# Side-chain changes in a nanobody directed at a bacterial RelA/SpoT domain-containing protein

The target is a bacterial RelA/SpoT domain-containing protein, possibly a single domain of it.

Target sequence: MYRKFETLTTFYKSDTNPIELFIRKYLAVIERKLWIPDSVSKFGYEGIHLIFLIPKDIITPEIESNFPPVFFELQIKTLFQHAWAEADHDLAYKPQKKLDDEQERKIAFTAAQAWGADLIFNDLAKSLGIFDN

Starting nanobody, numbered sequentially along the chain: QVKLQQSGGGLVQPGGSLRLSCAASESINNDYLMGWYRQAPGNQRELVATISNLGRIIYADSVKGRFTISRDNAKNTVYLQMNNLEPGDTAVYYCNLDFLDPRGELHNYWGQGTQVTVSS

Computed backbone of the complex, before any changes:
Amino acid sequence: MYRKFETLTTFYKSDTNPIELFIRKYLAVIERKLWIPDSVSKFGYEGIHLIFLIPKDIITPEIESNFPPVFFELQIKTLFQHAWAEADHDLAYKPQKKLDDEQERKIAFTAAQAWGADLIFNDLAKSLGIFDN
Amino acid sequence: QVKLQQSGGGLVQPGGSLRLSCAASESINNDYLMGWYRQAPGNQRELVATISNLGRIIYADSVKGRFTISRDNAKNTVYLQMNNLEPGDTAVYYCNLDFLDPRGELHNYWGQGTQVTVSS
């Protein structure tokens, strides 16, 4: 099974859901997951993950005849959530290596900084009329 | 079960104006997109304009500068002011409302359609 993914980033947190709504007018989502930390006292990865099949009307006949269905994953997150996720992934690239308590605390703190940037920029965008037409 | 009631439309000469209205039967407290799509005979339904719950607007290139979407939150209504109409604007115009509920499920509603005819 072939799986591809792409990331769509926004400057503002409030834009993530409306952009998802727009995308879903054209692509049939078969799975949606909202990734967030499992308690309000934790900071970590956040993102909207959508899984869909590539529509038949855009798939060439050669692809359809010789390959299993092509799943496509779209991740929707802010620029800050994305930057944090990329840095976190690069730091954890070596599987099986455990982080110590101090390292985990530092990583969580950087996630809180990304969260804070999202909060402040979204509030500023609202105050400055960026969402207005 | 949101219902969308459209009004407006009709026959107009080139260069004329029309205003379409679309009233939702209840207020939507979720993130949403609301707006207008159109379909001429033999064509696929195409975007005209959308407005989000935050006020962000997207127009199709073919209508920019001529059409204006707006909303009245107190009436749960969006409007499409169509100015300088051209024969190519002739179509059935559909109001659309999409929103995500708190569980992330998509809810999609369409109005009944309103004919707009621009003829010389």

All structures and effects on binding described here are computed rather than measured.

(1) With S52→I/R56→Y installed, the binder is predicted to be far inferior to the starting design, which serves as the first reference. In the binder's CDR2, S52 rests against target P18, while R56 forms a salt bridge with target D15 and meets target F131 through packing and a backbone hydrogen bond. Tyrosine cannot supply the charge, and isoleucine may crowd the proline. The variant has no reliable binding geometry, and neither change is kept.

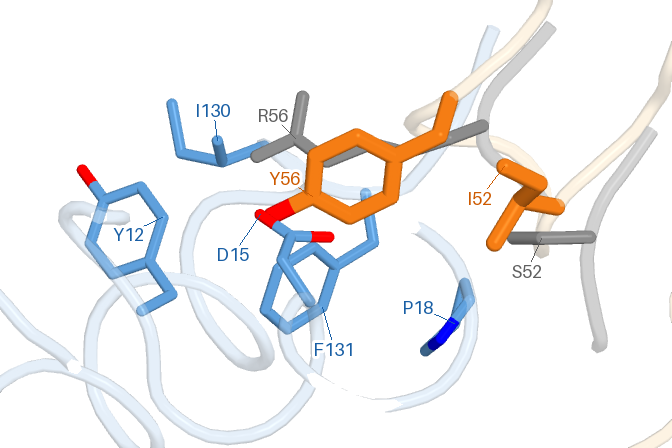
S52→I/R56→Y is overlaid on the reference pose near target D15, P18 and F131, with old side chains gray, new ones orange and target residues blue. Only one of the repeated predictions is pictured each time, with dashes for its possible hydrogen bonds; a bond that most other predictions lack is treated as absent in the text.

(2) The binder bearing S52→H/F99→L falls far below the reference in predicted binding. Binder F99 only grazes target L21, whereas S52 lies against target P18, where a histidine ring may not fit. Crowding would agree with step 1, but the variant cannot be placed with confidence, and neither step isolates position 52.

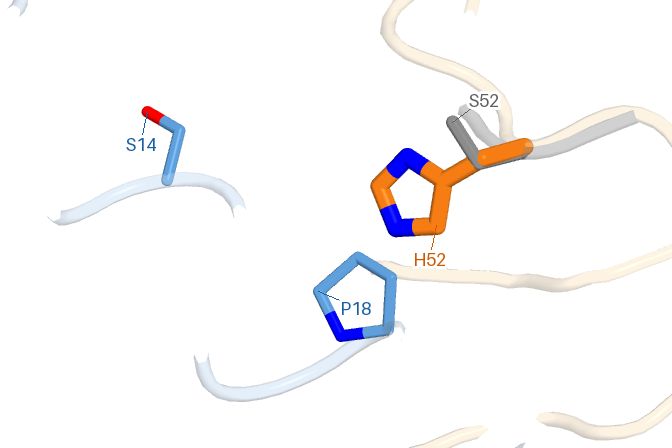
S52→H is overlaid on the reference pose beside target S14 and P18.

(3) Predicted affinity for R56→N is severely compromised. This change stands alone, so the loss belongs to binder position 56. Asparagine is neutral and much shorter than arginine, and probably forfeits both the salt bridge to target D15 and the packing against target F131, although no dependable complex emerges to show this. The arginine stays.

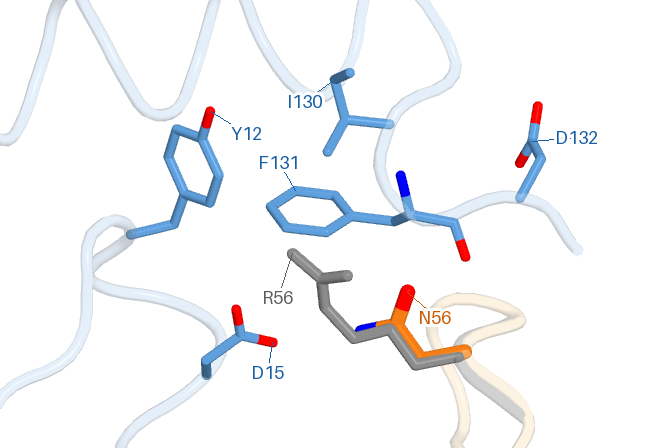
R56→N is overlaid on the reference pose among target Y12, D15, I130, F131 and D132.

(4) The binder is changed by L33→R, and what follows is a large predicted impairment. In CDR1, L33 sits against the hydrophobic side chains of target L21 and F22. Arginine would bring a charge into this patch, near the like charge of target K25, which plausibly explains why the variant finds no convincing fit. Leucine is retained.

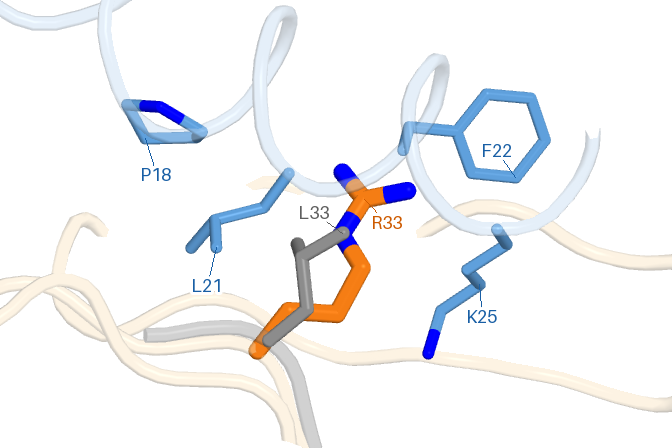
L33→R is overlaid on the reference pose with target P18, L21, F22 and K25.

(5) What is modeled here is Y32→F/F99→V/L106→F, and it appears to impair binding, though less severely than the preceding changes. Binder Y32 and F99 only brush target L21, while binder L106 lies against target R24. The variant's placement is uncertain, and these contacts do not reveal which change is responsible. The reference stands.

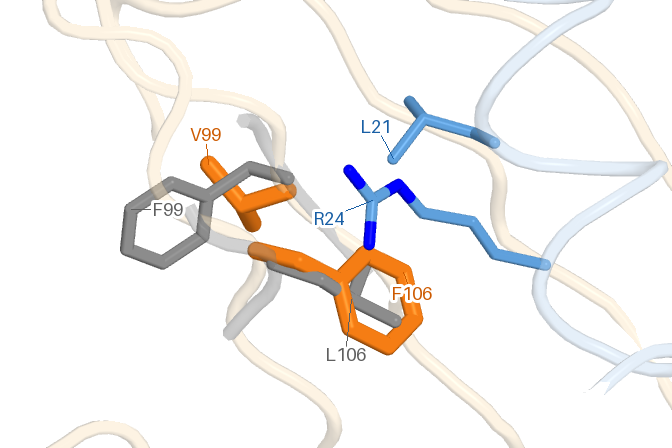
L106→F and F99→V are shown with target L21 and R24.

(6) The predicted effect of L54→F on binding is favorable. Leucine at this CDR2 position contacts target S14 and F131; phenylalanine keeps both and also reaches target K126. The larger, flat ring probably covers this surface more fully and suits its aromatic neighbor on the target. The variant becomes the reference.

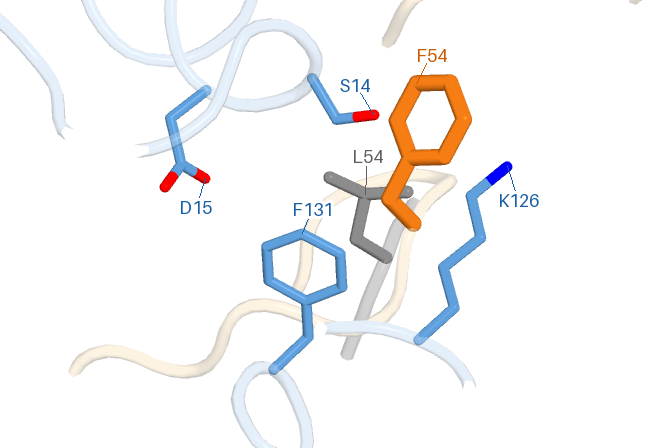
L54→F is shown with target S14, D15, K126 and F131.

(7) With N53→L/G55→R/D98→N installed, the binder is expected to be far inferior to the new reference. Binder N53 only skims target P18, as binder G55 does target F131 and D132, but D98 in CDR3 forms a salt bridge with target K25. Neutralizing that aspartate is a likely cost, although the joint changes and an unresolved geometry prevent a firm assignment. None is kept.

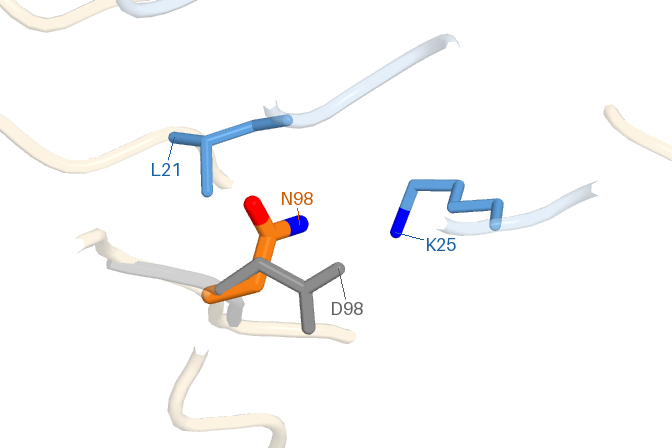
D98→N is overlaid on the reference pose beside target L21 and K25.

(8) The binder bearing N53→H/R56→K/G104→R greatly underperforms the reference in the predictions. Binder N53 is marginal to the interface, and binder G104 makes only glancing contact with target R24 and R32. Lysine preserves the charge at position 56 but lacks arginine's flat guanidinium group, which may matter for engaging target D15 and F131 together. With no trustworthy complex, the other changes remain possible causes too.

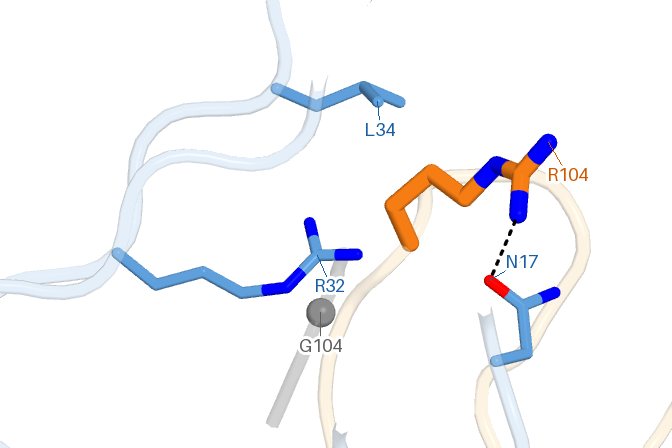
G104→R is shown with target N17, R32 and L34.

(9) Computed affinity for N96→R/F99→L is heavily compromised. Binder N96 hydrogen-bonds to target K25, so arginine would replace a partner of that lysine with a bulky group of like charge. Repulsion is a reasonable inference, but the variant has no well-defined placement, and F99→L, also present in step 2, may contribute. Both changes are dropped.

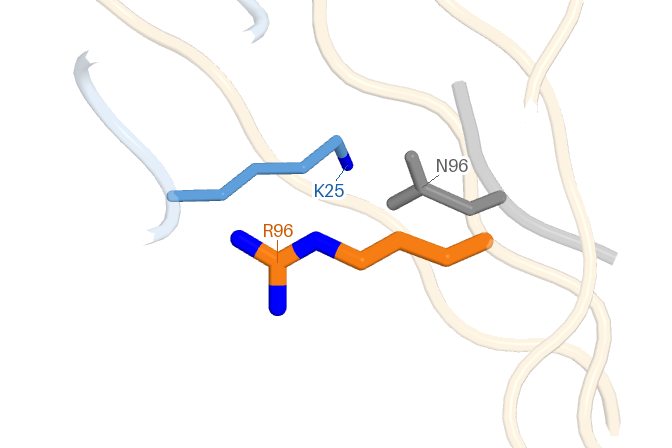
N96→R is shown with target K25.

(10) The binder is changed by G55→F/D98→N, and a large loss of predicted binding follows. As in step 7, the charge that pairs with target K25 is removed and no credible complex results. Both steps also replace binder G55, however, and a glycine may permit a CDR2 turn that larger residues strain. The two explanations cannot be separated, and the reference is unchanged.

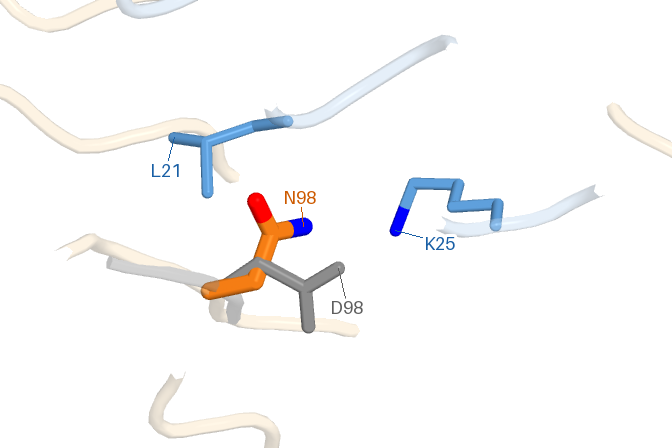
D98→N is superimposed on the reference pose with target L21 and K25.

(11) What is modeled in this case is D31→S/Y32→L/R56→Y, and it appears to weaken binding greatly. Binder D31 lies against target N17 and hydrogen-bonds to it, which the shorter serine may not manage; binder Y32 is only lightly in contact with target P18 and L21. The new contacts cannot be established, but step 3 suggests that losing binder R56 could be sufficient. The variant is set aside.

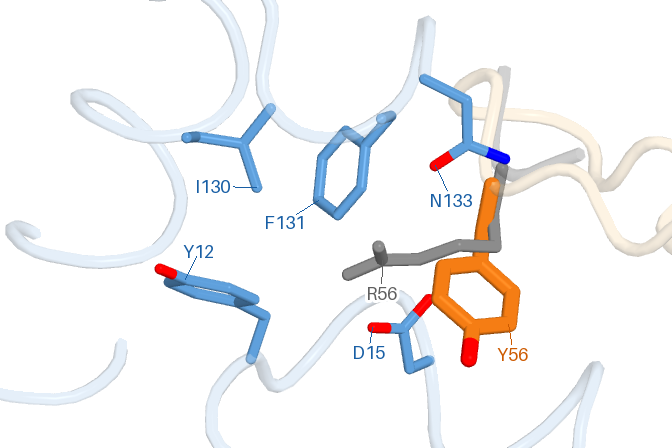
R56→Y is overlaid on the reference pose among target Y12, D15, I130, F131 and N133.

(12) The computed effect of D31→W/G55→M/R56→V is strongly detrimental. Valine cannot form a salt bridge with target D15, tryptophan puts considerable bulk beside target N17, and methionine removes the flexibility of binder G55. Any of these could contribute, and the variant's position on the target is unresolved. None is carried forward.

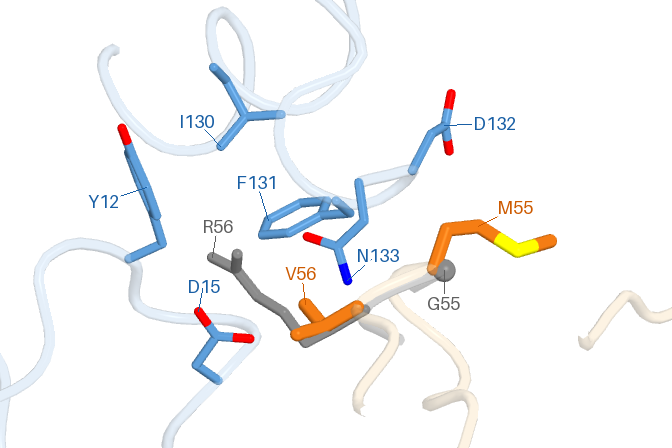
R56→V and G55→M are overlaid on the reference pose near target D15, F131, D132 and N133.

(13) With F54→L/N96→W installed, the binder is predicted to be far inferior to the reference. The first change undoes step 6, leaving the starting design with only N96→W added. Because the starting design has a defined binding geometry and this variant does not, the tryptophan is implicated, probably by crowding the site where asparagine bonds to target K25. Binder F54 and N96 both stay.

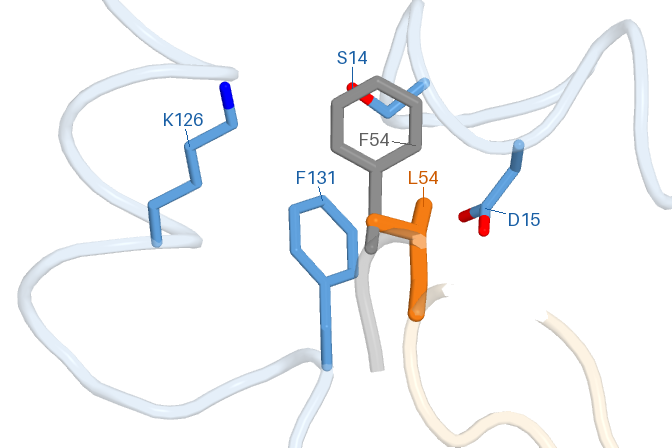
F54→L is shown with target S14, D15, K126 and F131.

(14) The binder bearing I57→K/N108→S outperforms the reference in predicted binding. Binder residue 57 rests against target N133 before and after, and binder residue 108 has no persistent target contact in either form. Lysine may benefit from the nearby negative charge of target D132, but the contacts themselves do not explain the gain. Both changes enter the reference.

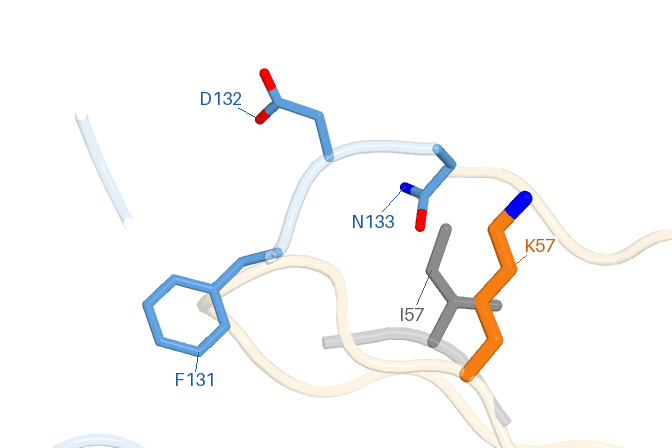
I57→K is shown with target F131, D132 and N133.

(15) Predicted affinity for T50→V/Y59→R/L106→Y is improved. In the current reference, binder L106 only grazes target L21 and R24, whereas tyrosine packs against both, perhaps because its ring suits the leucine and the long arginine side chain. Binder position 50 loses a faint contact with target F22, and position 59 acquires one with target N133. Binder L33 and F54 also settle against target P18. The tyrosine offers the clearest explanation but is not tested alone, and all three changes are carried forward.

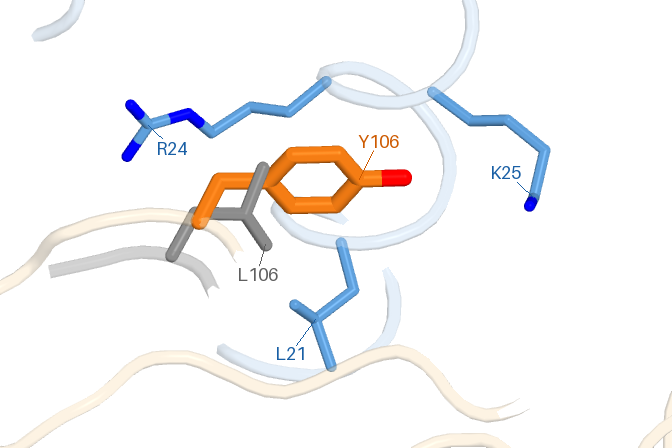
L106→Y is shown with target L21, R24 and K25.

(16) The binder is changed by N30→G/G104→Y/E105→D, and what follows is an enhancement of predicted binding. Binder Y104 keeps the backbone hydrogen bond that glycine makes to target R24 in the reference and adds packing against target R32, a plausible partner for an aromatic ring. Binder D105 just reaches target R24, while position 30 remains without stable contact. Elsewhere, binder R56 gains a hydrogen bond to the backbone of target I130, binder W110 meets target K25, and binder L47 loses its packing with target F22. The gain belongs to the changes jointly, and all are kept.

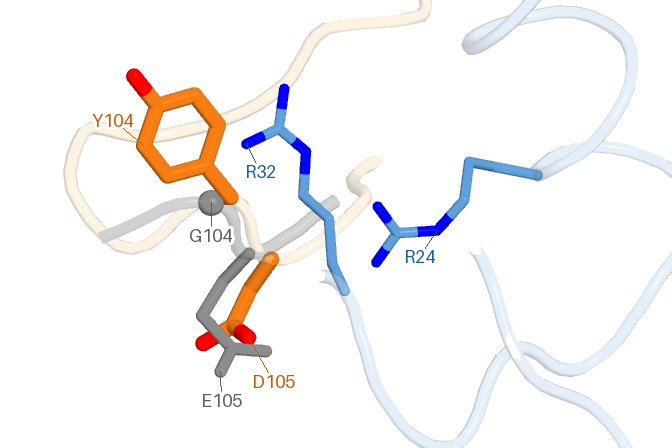
G104→Y and E105→D are shown with target R24 and R32.

The best design is that of step 16, which carries N30→G/T50→V/L54→F/I57→K/Y59→R/G104→Y/E105→D/L106→Y/N108→S. It is predicted to bind far better than the starting design, and its interface is modeled with confidence.

Final sequence: QVKLQQSGGGLVQPGGSLRLSCAASESINGDYLMGWYRQAPGNQRELVAVISNFGRKIRADSVKGRFTISRDNAKNTVYLQMNNLEPGDTAVYYCNLDFLDPRYDYHSYWGQGTQVTVSS

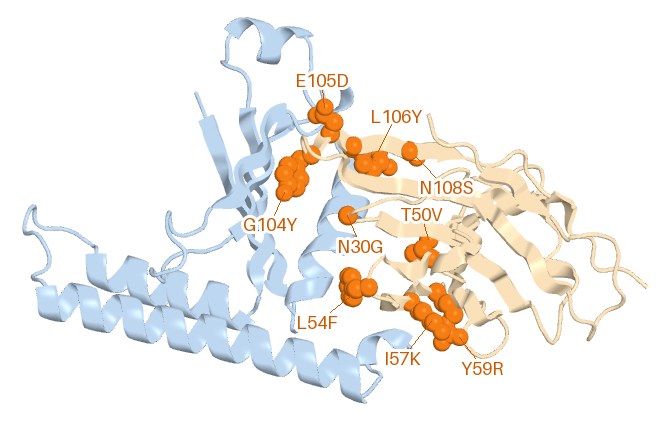
The final complex is shown with the target pale blue, the binder pale orange and the side chains that differ from the start as orange spheres.

The predictions favor a binder that covers the hydrophobic patch of target P18, L21 and F22 and pairs with the charges on either side. Binder L33 lies on that patch, supported by I58 and L100. On one side, binder position 56 calls for arginine, which engages target D15, I130 and F131. On the other, target K25 is met by the binder's small polar N96 and acidic D98, flanked by aromatic Y37 and W110. Binder D31 adds a hydrogen bond to target N17.

Around this core, the predictions favor aromatic side chains: phenylalanine at binder position 54, beside target S14 and F131, and tyrosines at positions 104 and 106, against target R32 and R24 respectively. Binder K57 is also accommodated, ending against target D132 with a backbone hydrogen bond to target F131. Among these gains, only that of F54 is isolated by a single change. The clearest things to avoid in the binder are replacing R56, placing a positive charge at position 33 and putting a bulky residue at position 96. Enlarging S52 or G55 and neutralizing D98 also appear unfavorable, although that evidence comes only from combined changes.